# Single replacements in a minibinder against a DUF309 protein

The target was a DUF309 domain-containing protein from Chloroflexia.

Target sequence: MPIQQTSEFIQGFELFNAGHYWHAHEAWEVQWLQRNGNERDLLQGLIQTAAALVHWSRGNPKGLLLNWHKAAPKLQAALTWVDFLDLQHVIVTMQALVDDQAKHPPQLRFVSASDPLCNQH

Starting binder sequence: MANLTPAQQALRELFERFFAEVHREFEEFLARQDRRRAEILASGLSEEEKARLLDQLNEEFNEFVDYFEKKNEKFEEKYHKLKAAAQ

Predicted structure:
Amino acid sequence: MPIQQTSEFIQGFELFNAGHYWHAHEAWEVQWLQRNGNERDLLQGLIQTAAALVHWSRGNPKGLLLNWHKAAPKLQAALTWVDFLDLQHVIVTMQALVDDQAKHPPQLRFVSASDPLCNQH
Amino acid sequence: MANLTPAQQALRELFERFFAEVHREFEEFLARQDRRRAEILASGLSEEEKARLLDQLNEEFNEFVDYFEKKNEKFEEKYHKLKAAAQ
């Protein structure tokens, strides 16, 4: 089963967009332990992005920077194969947040053709 | 679920116990952090002393996240070895 169709991935997606970053982190770890290769690296990047945003939400810019530094190369590498999430938006927005050029964290967005809600019939 | 061997069942239980323990550990850590932050902010200490204590609290948080990531990595390595052996 592709990761984007799993309940844990979708749950993490929804928790992240609701600002519940550590709970998103926990949901994605369930899939991370079960995956290998590119899918595992993508999940690790998303998990570390969520950890960065936990720090951001608690007013800790050092923790934001350190965790984003770990996440960014994994998400950059995932751009070559991920066709179901707008990772470019995540990368650009997170970098702007780290550089104090943005006030709001990214929202995760499915690419419309791959939205699991559109495919649940 | 229906066709797990005893070894696969034990592995699933190990996985579930690990994540329940990690969840509990992080929630307890956050609660302690939040209580300590509230105590510092409500104290009669100078703004300079409050800033130093809040910085120490943030460093403790950074160290806990690093500890947690290392704990997950060690479990992941152990889990994959046990999963391969249970095949």

All structures and effects on binding were computed, and none was tested experimentally.

## Trial 1: Asp66Asn

I'd call Asp66Asn neutral for predicted binding. At this position on the binder's second helix, neither side chain kept a steady contact with the target. Binder Asn58 picked up a backbone hydrogen bond to target Asn60, without evident benefit, and the starting design stayed in place.

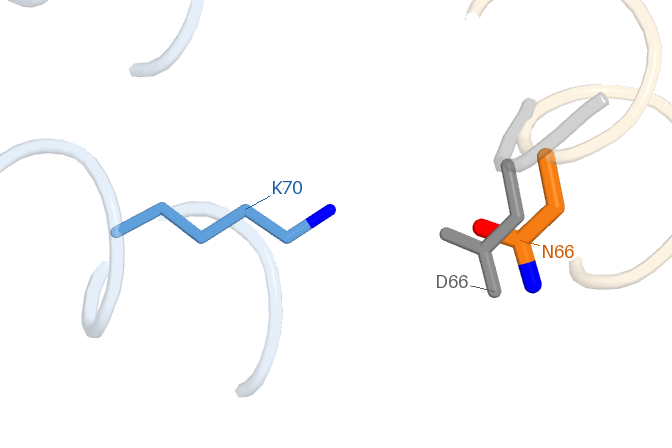
Asp66Asn, with the old side chain in gray, the new one in orange and target Lys70 in blue. Only one of the repeated predictions is pictured each time, with dashes for its possible hydrogen bonds; only those that persist from model to model count as bonds in the text.

## Trial 2: Arg37Asp

With Arg37Asp, the binder was predicted to hold the target more loosely than the starting design did. Arg37, on the first helix, lay close to the like charge of target Arg58, so an acid might have seemed a better neighbor. Yet the variant could not be placed reliably on the target, and the old contacts did not explain why. Arg37 stayed.

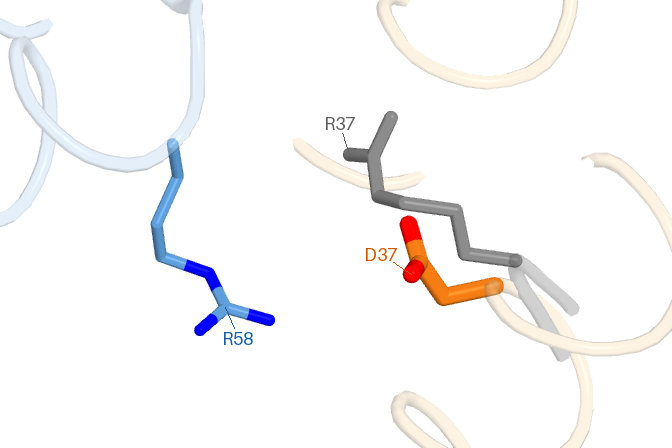
Arg37Asp overlaid on the earlier design's pose, with target Arg58.

## Trial 3: Phe61Ser

The verdict on Phe61Ser was a predicted gain. Phenylalanine had packed from the second helix against target Val54, His55 and Arg58, whereas serine only grazed His55 and Asn60. Binder Asn58 also gained the backbone hydrogen bond seen with Asp66Asn. I suspect a bulky ring suited this largely polar patch poorly, despite its contacts. Ser61 was carried forward.

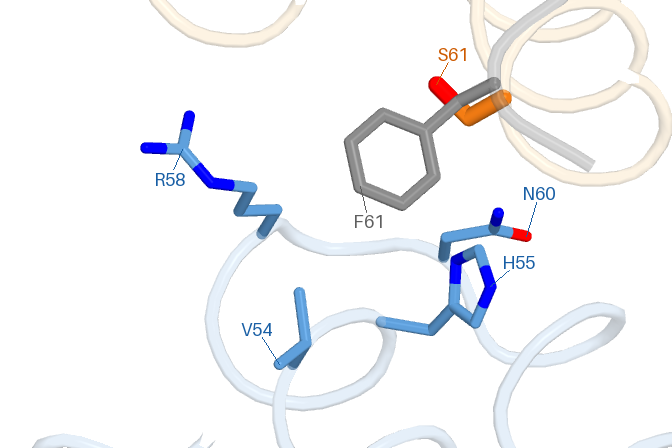
Phe61Ser with target Val54, His55, Arg58 and Asn60.

## Trial 4: Phe26Tyr

The Phe26Tyr mutant was classed as reducing predicted affinity. On the first helix, phenylalanine had rested against target Trp22 and Val54, and tyrosine kept only Trp22. The added hydroxyl may have shifted the ring into a less favorable position. The replacement was dropped.

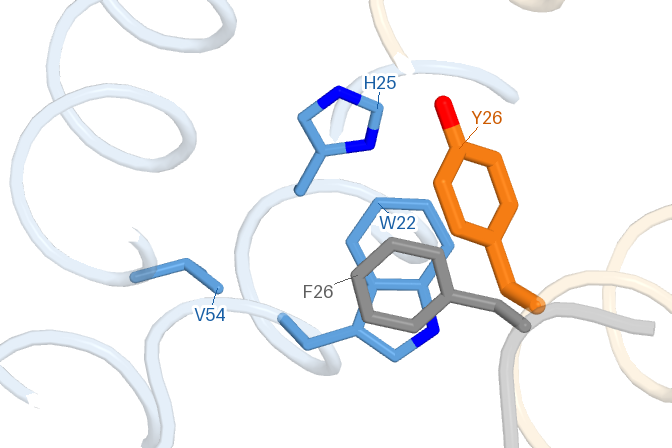
Phe26Tyr with target Trp22, His25 and Val54.

## Trial 5: Asn62Gln

I'd call Asn62Gln a heavy loser for predicted binding. Asn62, on the second helix, had hydrogen-bonded to target Asn60, and with glutamine the model found no dependable binding arrangement. The amide was still there, so the extra methylene probably carried it beyond the geometry that bond needed. Asn62 was retained.

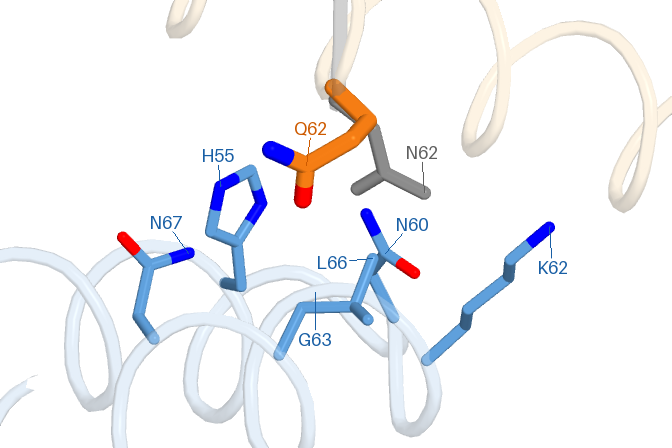
Asn62Gln overlaid on the earlier pose, with target residues including His55, Asn60 and Asn67.

## Trial 6: Asn62Ser

Asn62Ser gave a binder predicted to be far looser than the best design so far. Again its position on the target was uncertain. Serine can form hydrogen bonds, but it may have been too short to reach target Asn60. With both a longer and a shorter polar residue rejected, asparagine's fit looked quite specific.

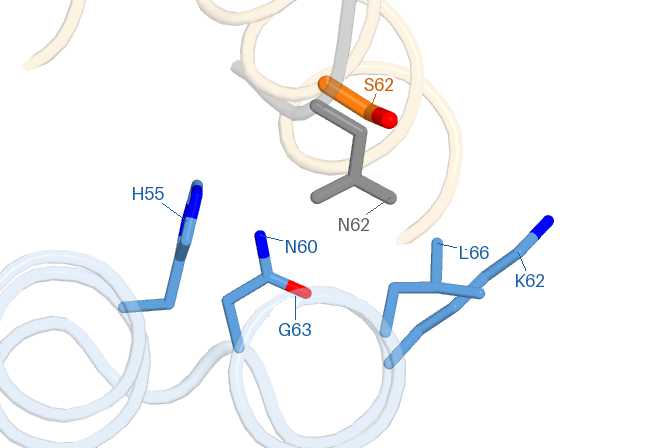
Asn62Ser overlaid on the earlier pose, with target residues including His55, Asn60 and Lys62.

## Trial 7: Glu59Arg

For Glu59Arg, the computed verdict was a large loss. The glutamate, on the second helix, had formed a salt bridge with target Lys62, and the variant had no convincing bound structure. Reversing the charge presumably turned attraction into repulsion. Glu59 stayed.

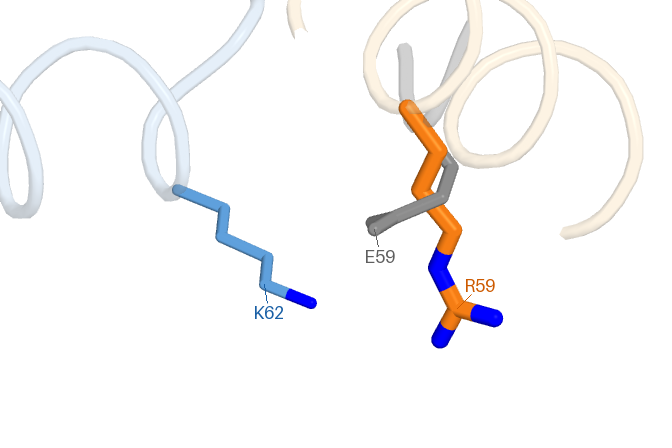
Glu59Arg overlaid on the earlier pose, with target Lys62.

## Trial 8: Glu69Gln

The prediction classed Glu69Gln as strongly affinity-reducing. Glu69, further along the second helix, had paired with target Lys70, and the variant could not be positioned with confidence. Because glutamine nearly preserves glutamate's shape, the missing negative charge was the likeliest cause. The glutamate was kept.

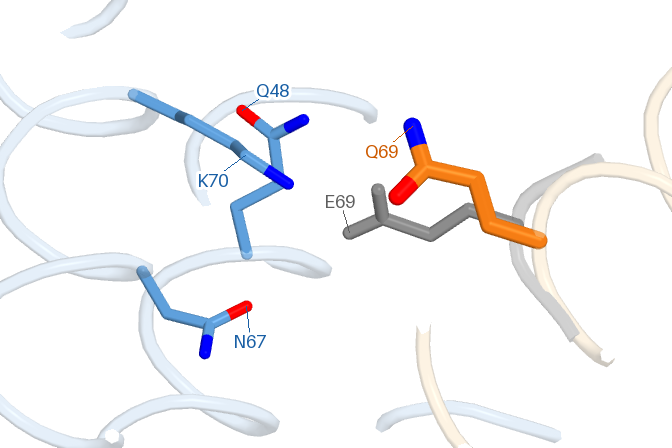
Glu69Gln overlaid on the earlier pose, with target Gln48, Asn67 and Lys70.

## Trial 9: Glu76Met

I'd call Glu76Met a loser for predicted binding, by a wide margin. Toward the end of the second helix, Glu76 had lain against target Trp32 and Leu33 while forming a salt bridge with Arg40. The variant yielded no trustworthy complex and was dropped. Methionine could in principle have supplied the packing, but it offered the arginine no good polar partner, which may have mattered more.

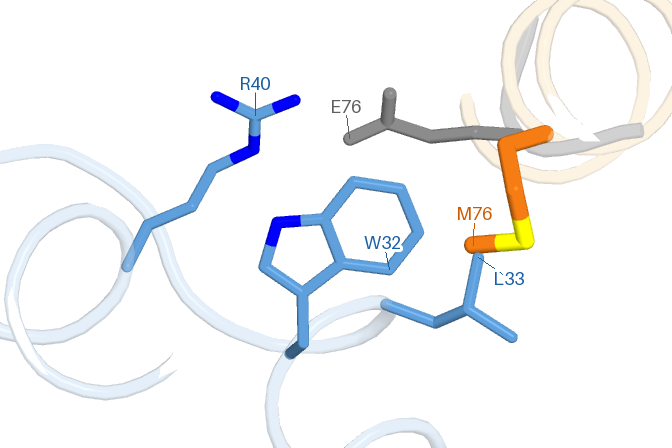
Glu76Met overlaid on the earlier pose, with target Trp32, Leu33 and Arg40.

## Trial 10: Ser61Asp

Ser61Asp produced a binder modeled as tighter than the best design so far. Where serine had only brushed target His55 and Asn60, aspartate made a salt bridge with Arg58. Binder Asp66 also gained a salt bridge to target Lys70. The order of preference, aspartate over serine over phenylalanine, suggested a site for a compact polar group, ideally a negative one. Asp61 was carried forward.

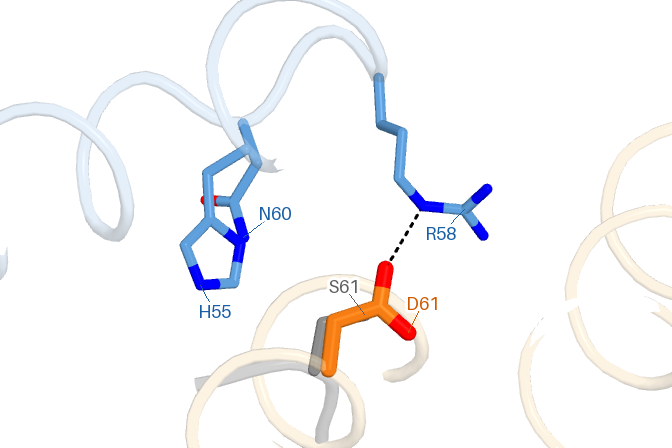
Ser61Asp with target His55, Arg58 and Asn60.

## Trial 11: Asp34Trp

The verdict on Asp34Trp was a large predicted loss. Asp34 had made its own salt bridge to target Arg58 from the first helix, and with tryptophan the binding mode became uncertain. Lost charge, added bulk or both could have been responsible, and Asp61 apparently could not compensate. Asp34 stayed.

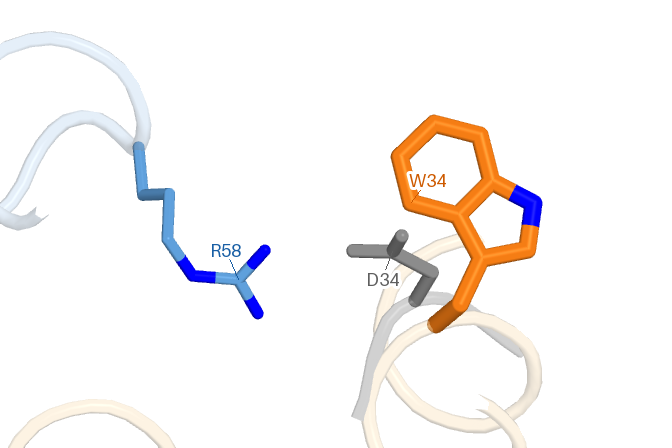
Asp34Trp overlaid on the earlier pose, with target Arg58.

## Trial 12: Tyr79Arg

The Tyr79Arg mutant was classed as sharply lowering predicted affinity. Tyr79, near the end of the second helix, had leaned on target Leu33, and no reliable placement emerged with arginine. A flexible, charged side chain was probably a poor substitute for a ring against that nonpolar surface. Tyr79 was retained.

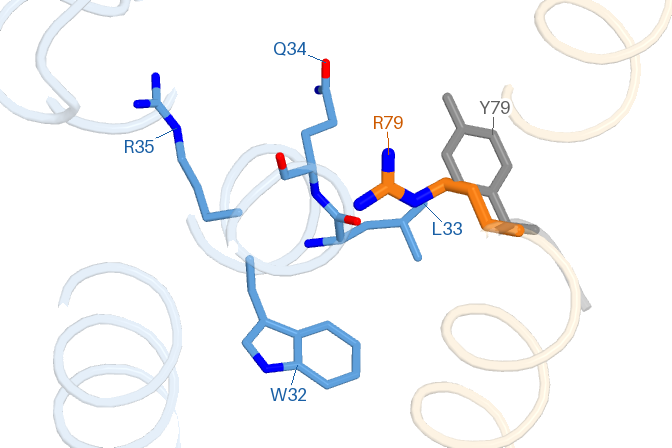
Tyr79Arg overlaid on the earlier pose, with target Trp32, Leu33, Gln34 and Arg35.

## Trial 13: Glu76Ser

I'd call Glu76Ser a big winner for predicted binding. Serine gave up the contact with target Leu33, stayed against Trp32, and replaced the salt bridge to Arg40 with a hydrogen bond. Binder Glu73 now packed against target Trp32, and binder His80 against target Gln34.

My reading is that a small polar residue let its neighbors approach while still serving Arg40, two things methionine was ill suited to do. Ser76 joined Asp61 in the best design so far.

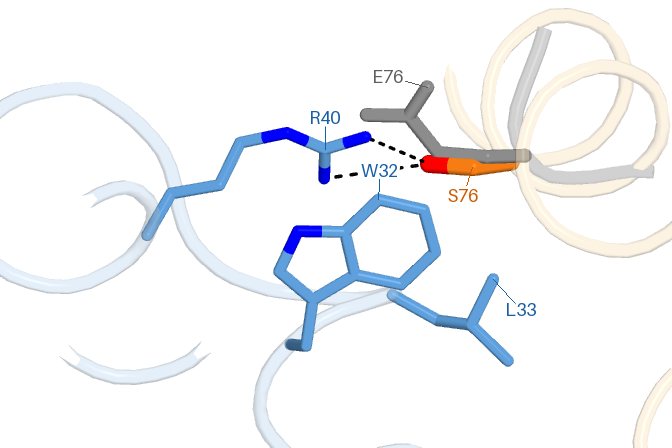
Glu76Ser with target Trp32, Leu33 and Arg40.

## Trial 14: Phe26Asp

With Phe26Asp, the binder was predicted to be about as tight as the best design so far. Phenylalanine by now touched only target Trp22. Aspartate kept that contact and added a hydrogen bond to it, but also sat against the like charge of target Glu26.

Elsewhere, binder Phe64 and Val65 gained packing against target Trp22, as did binder Phe68 against target Glu29, while binder His23 and Val65 lost their packing against target Glu26 and His55, respectively. These changes may have roughly canceled. A ring was evidently dispensable here, even though tyrosine had fared worse than phenylalanine. Phe26 stayed.

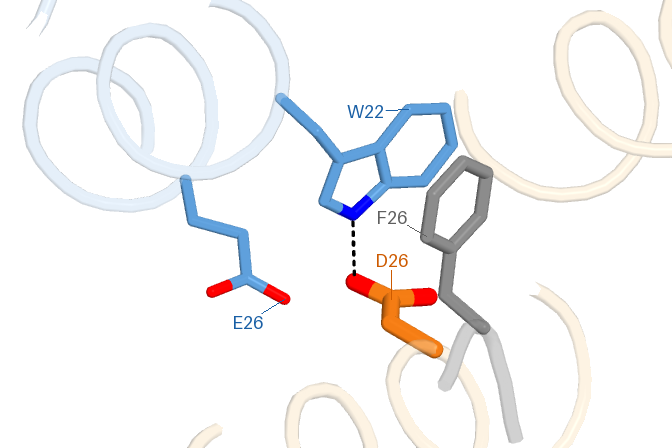
Phe26Asp with target Trp22 and Glu26.

## Trial 15: Phe68Ile

For Phe68Ile, the computed verdict was a gain. On the second helix, phenylalanine had contacted target Trp22 and His25. Isoleucine touched only Trp22, and binder Val65 joined it there. Binder Glu27 lost its hydrogen bond to target His23, and binder His80 its packing against target Gln34. The smaller, branched side chain may have let the helix sit better on the tryptophan, though the contacts alone did not settle this. Ile68 was carried forward.

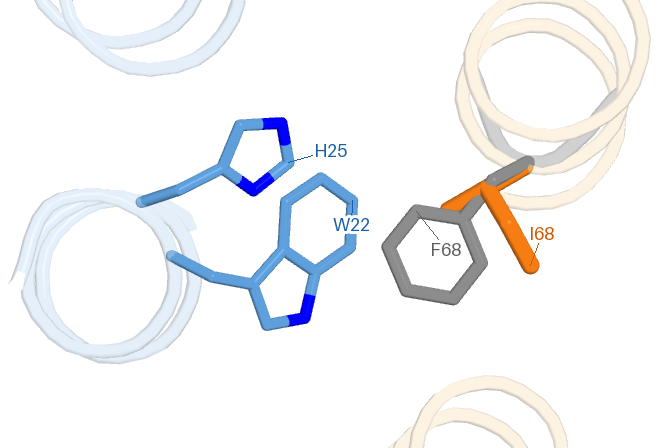
Phe68Ile with target Trp22 and His25.

## Trial 16: Glu69Gly

The prediction classed Glu69Gly as affinity-reducing. Glu69 by now hydrogen-bonded to target Gln44 and Gln48 as well as pairing with Lys70, and glycine maintained no contact. Binder Val65 also left target Trp22, and new packing of binder Tyr79 and His80 against target Gln34 did not make up the difference.

As with glutamine, losing the carboxylate was the likely cost. The penalty was milder this time, but the surrounding design had changed, so the two replacements were not directly comparable. Glu69 stayed.

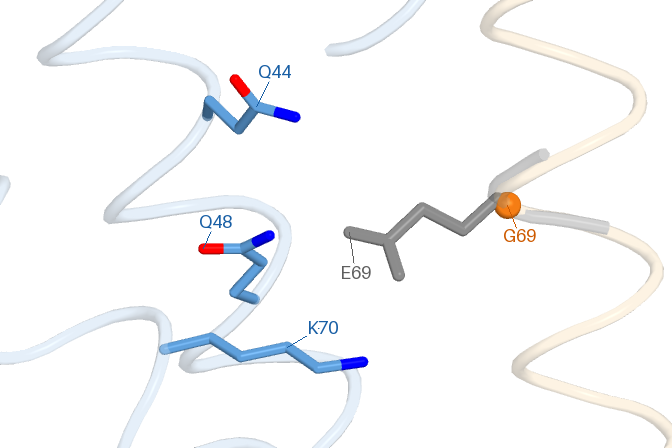
Glu69Gly with target Gln44, Gln48 and Lys70.

## The design with Phe61Asp, Phe68Ile and Glu76Ser

The best design overall carried these three replacements. It was predicted to bind far better than the start, and its interface was modeled with confidence.

Final binder sequence: MANLTPAQQALRELFERFFAEVHREFEEFLARQDRRRAEILASGLSEEEKARLLDQLNEEDNEFVDYIEKKNEKFSEKYHKLKAAAQ

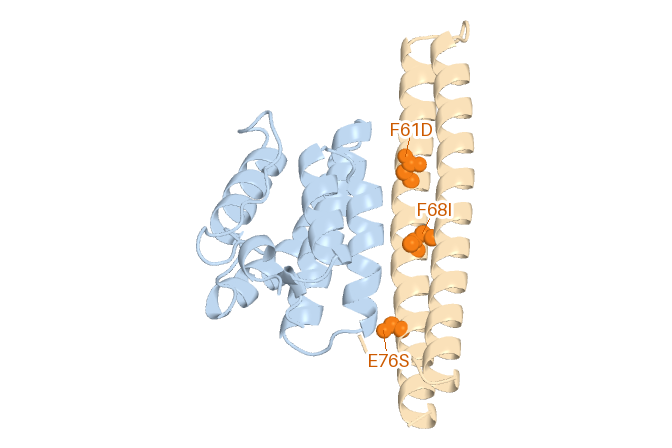
The whole final complex, with the target in pale blue, the binder in pale orange and the side chains changed by Phe61Asp, Phe68Ile and Glu76Ser as orange spheres.

## What this target wants from a binder

The predictions favored acids facing the target's basic residues: binder Asp34 and Asp61 at Arg58, Glu59 at Lys62, and Glu69, accompanied by Asp66, at Lys70. They also favored asparagine at binder position 62 for its hydrogen bond to target Asn60. Beside target Trp32 and Arg40, a small polar residue did best at position 76, with binder Glu73 supplying the salt bridge in the final model.

Nonpolar packing centered on target Trp22 and Leu33. The tryptophan met binder Phe26, Val65 and Ile68, with the branched side chain preferred to a ring at position 68. The leucine met binder Phe15, Phe19, Phe75 and Tyr79, of which only Tyr79 was varied.

The predictions argued against removing the acids at binder positions 34, 59 and 69, changing the reach of Asn62, or placing tyrosine at 26, aspartate at 37, phenylalanine at 61, methionine at 76 or arginine at 79. Bulk and extra contacts were poor guides by themselves, since each retained replacement left a smaller side chain than the starting design had at that position.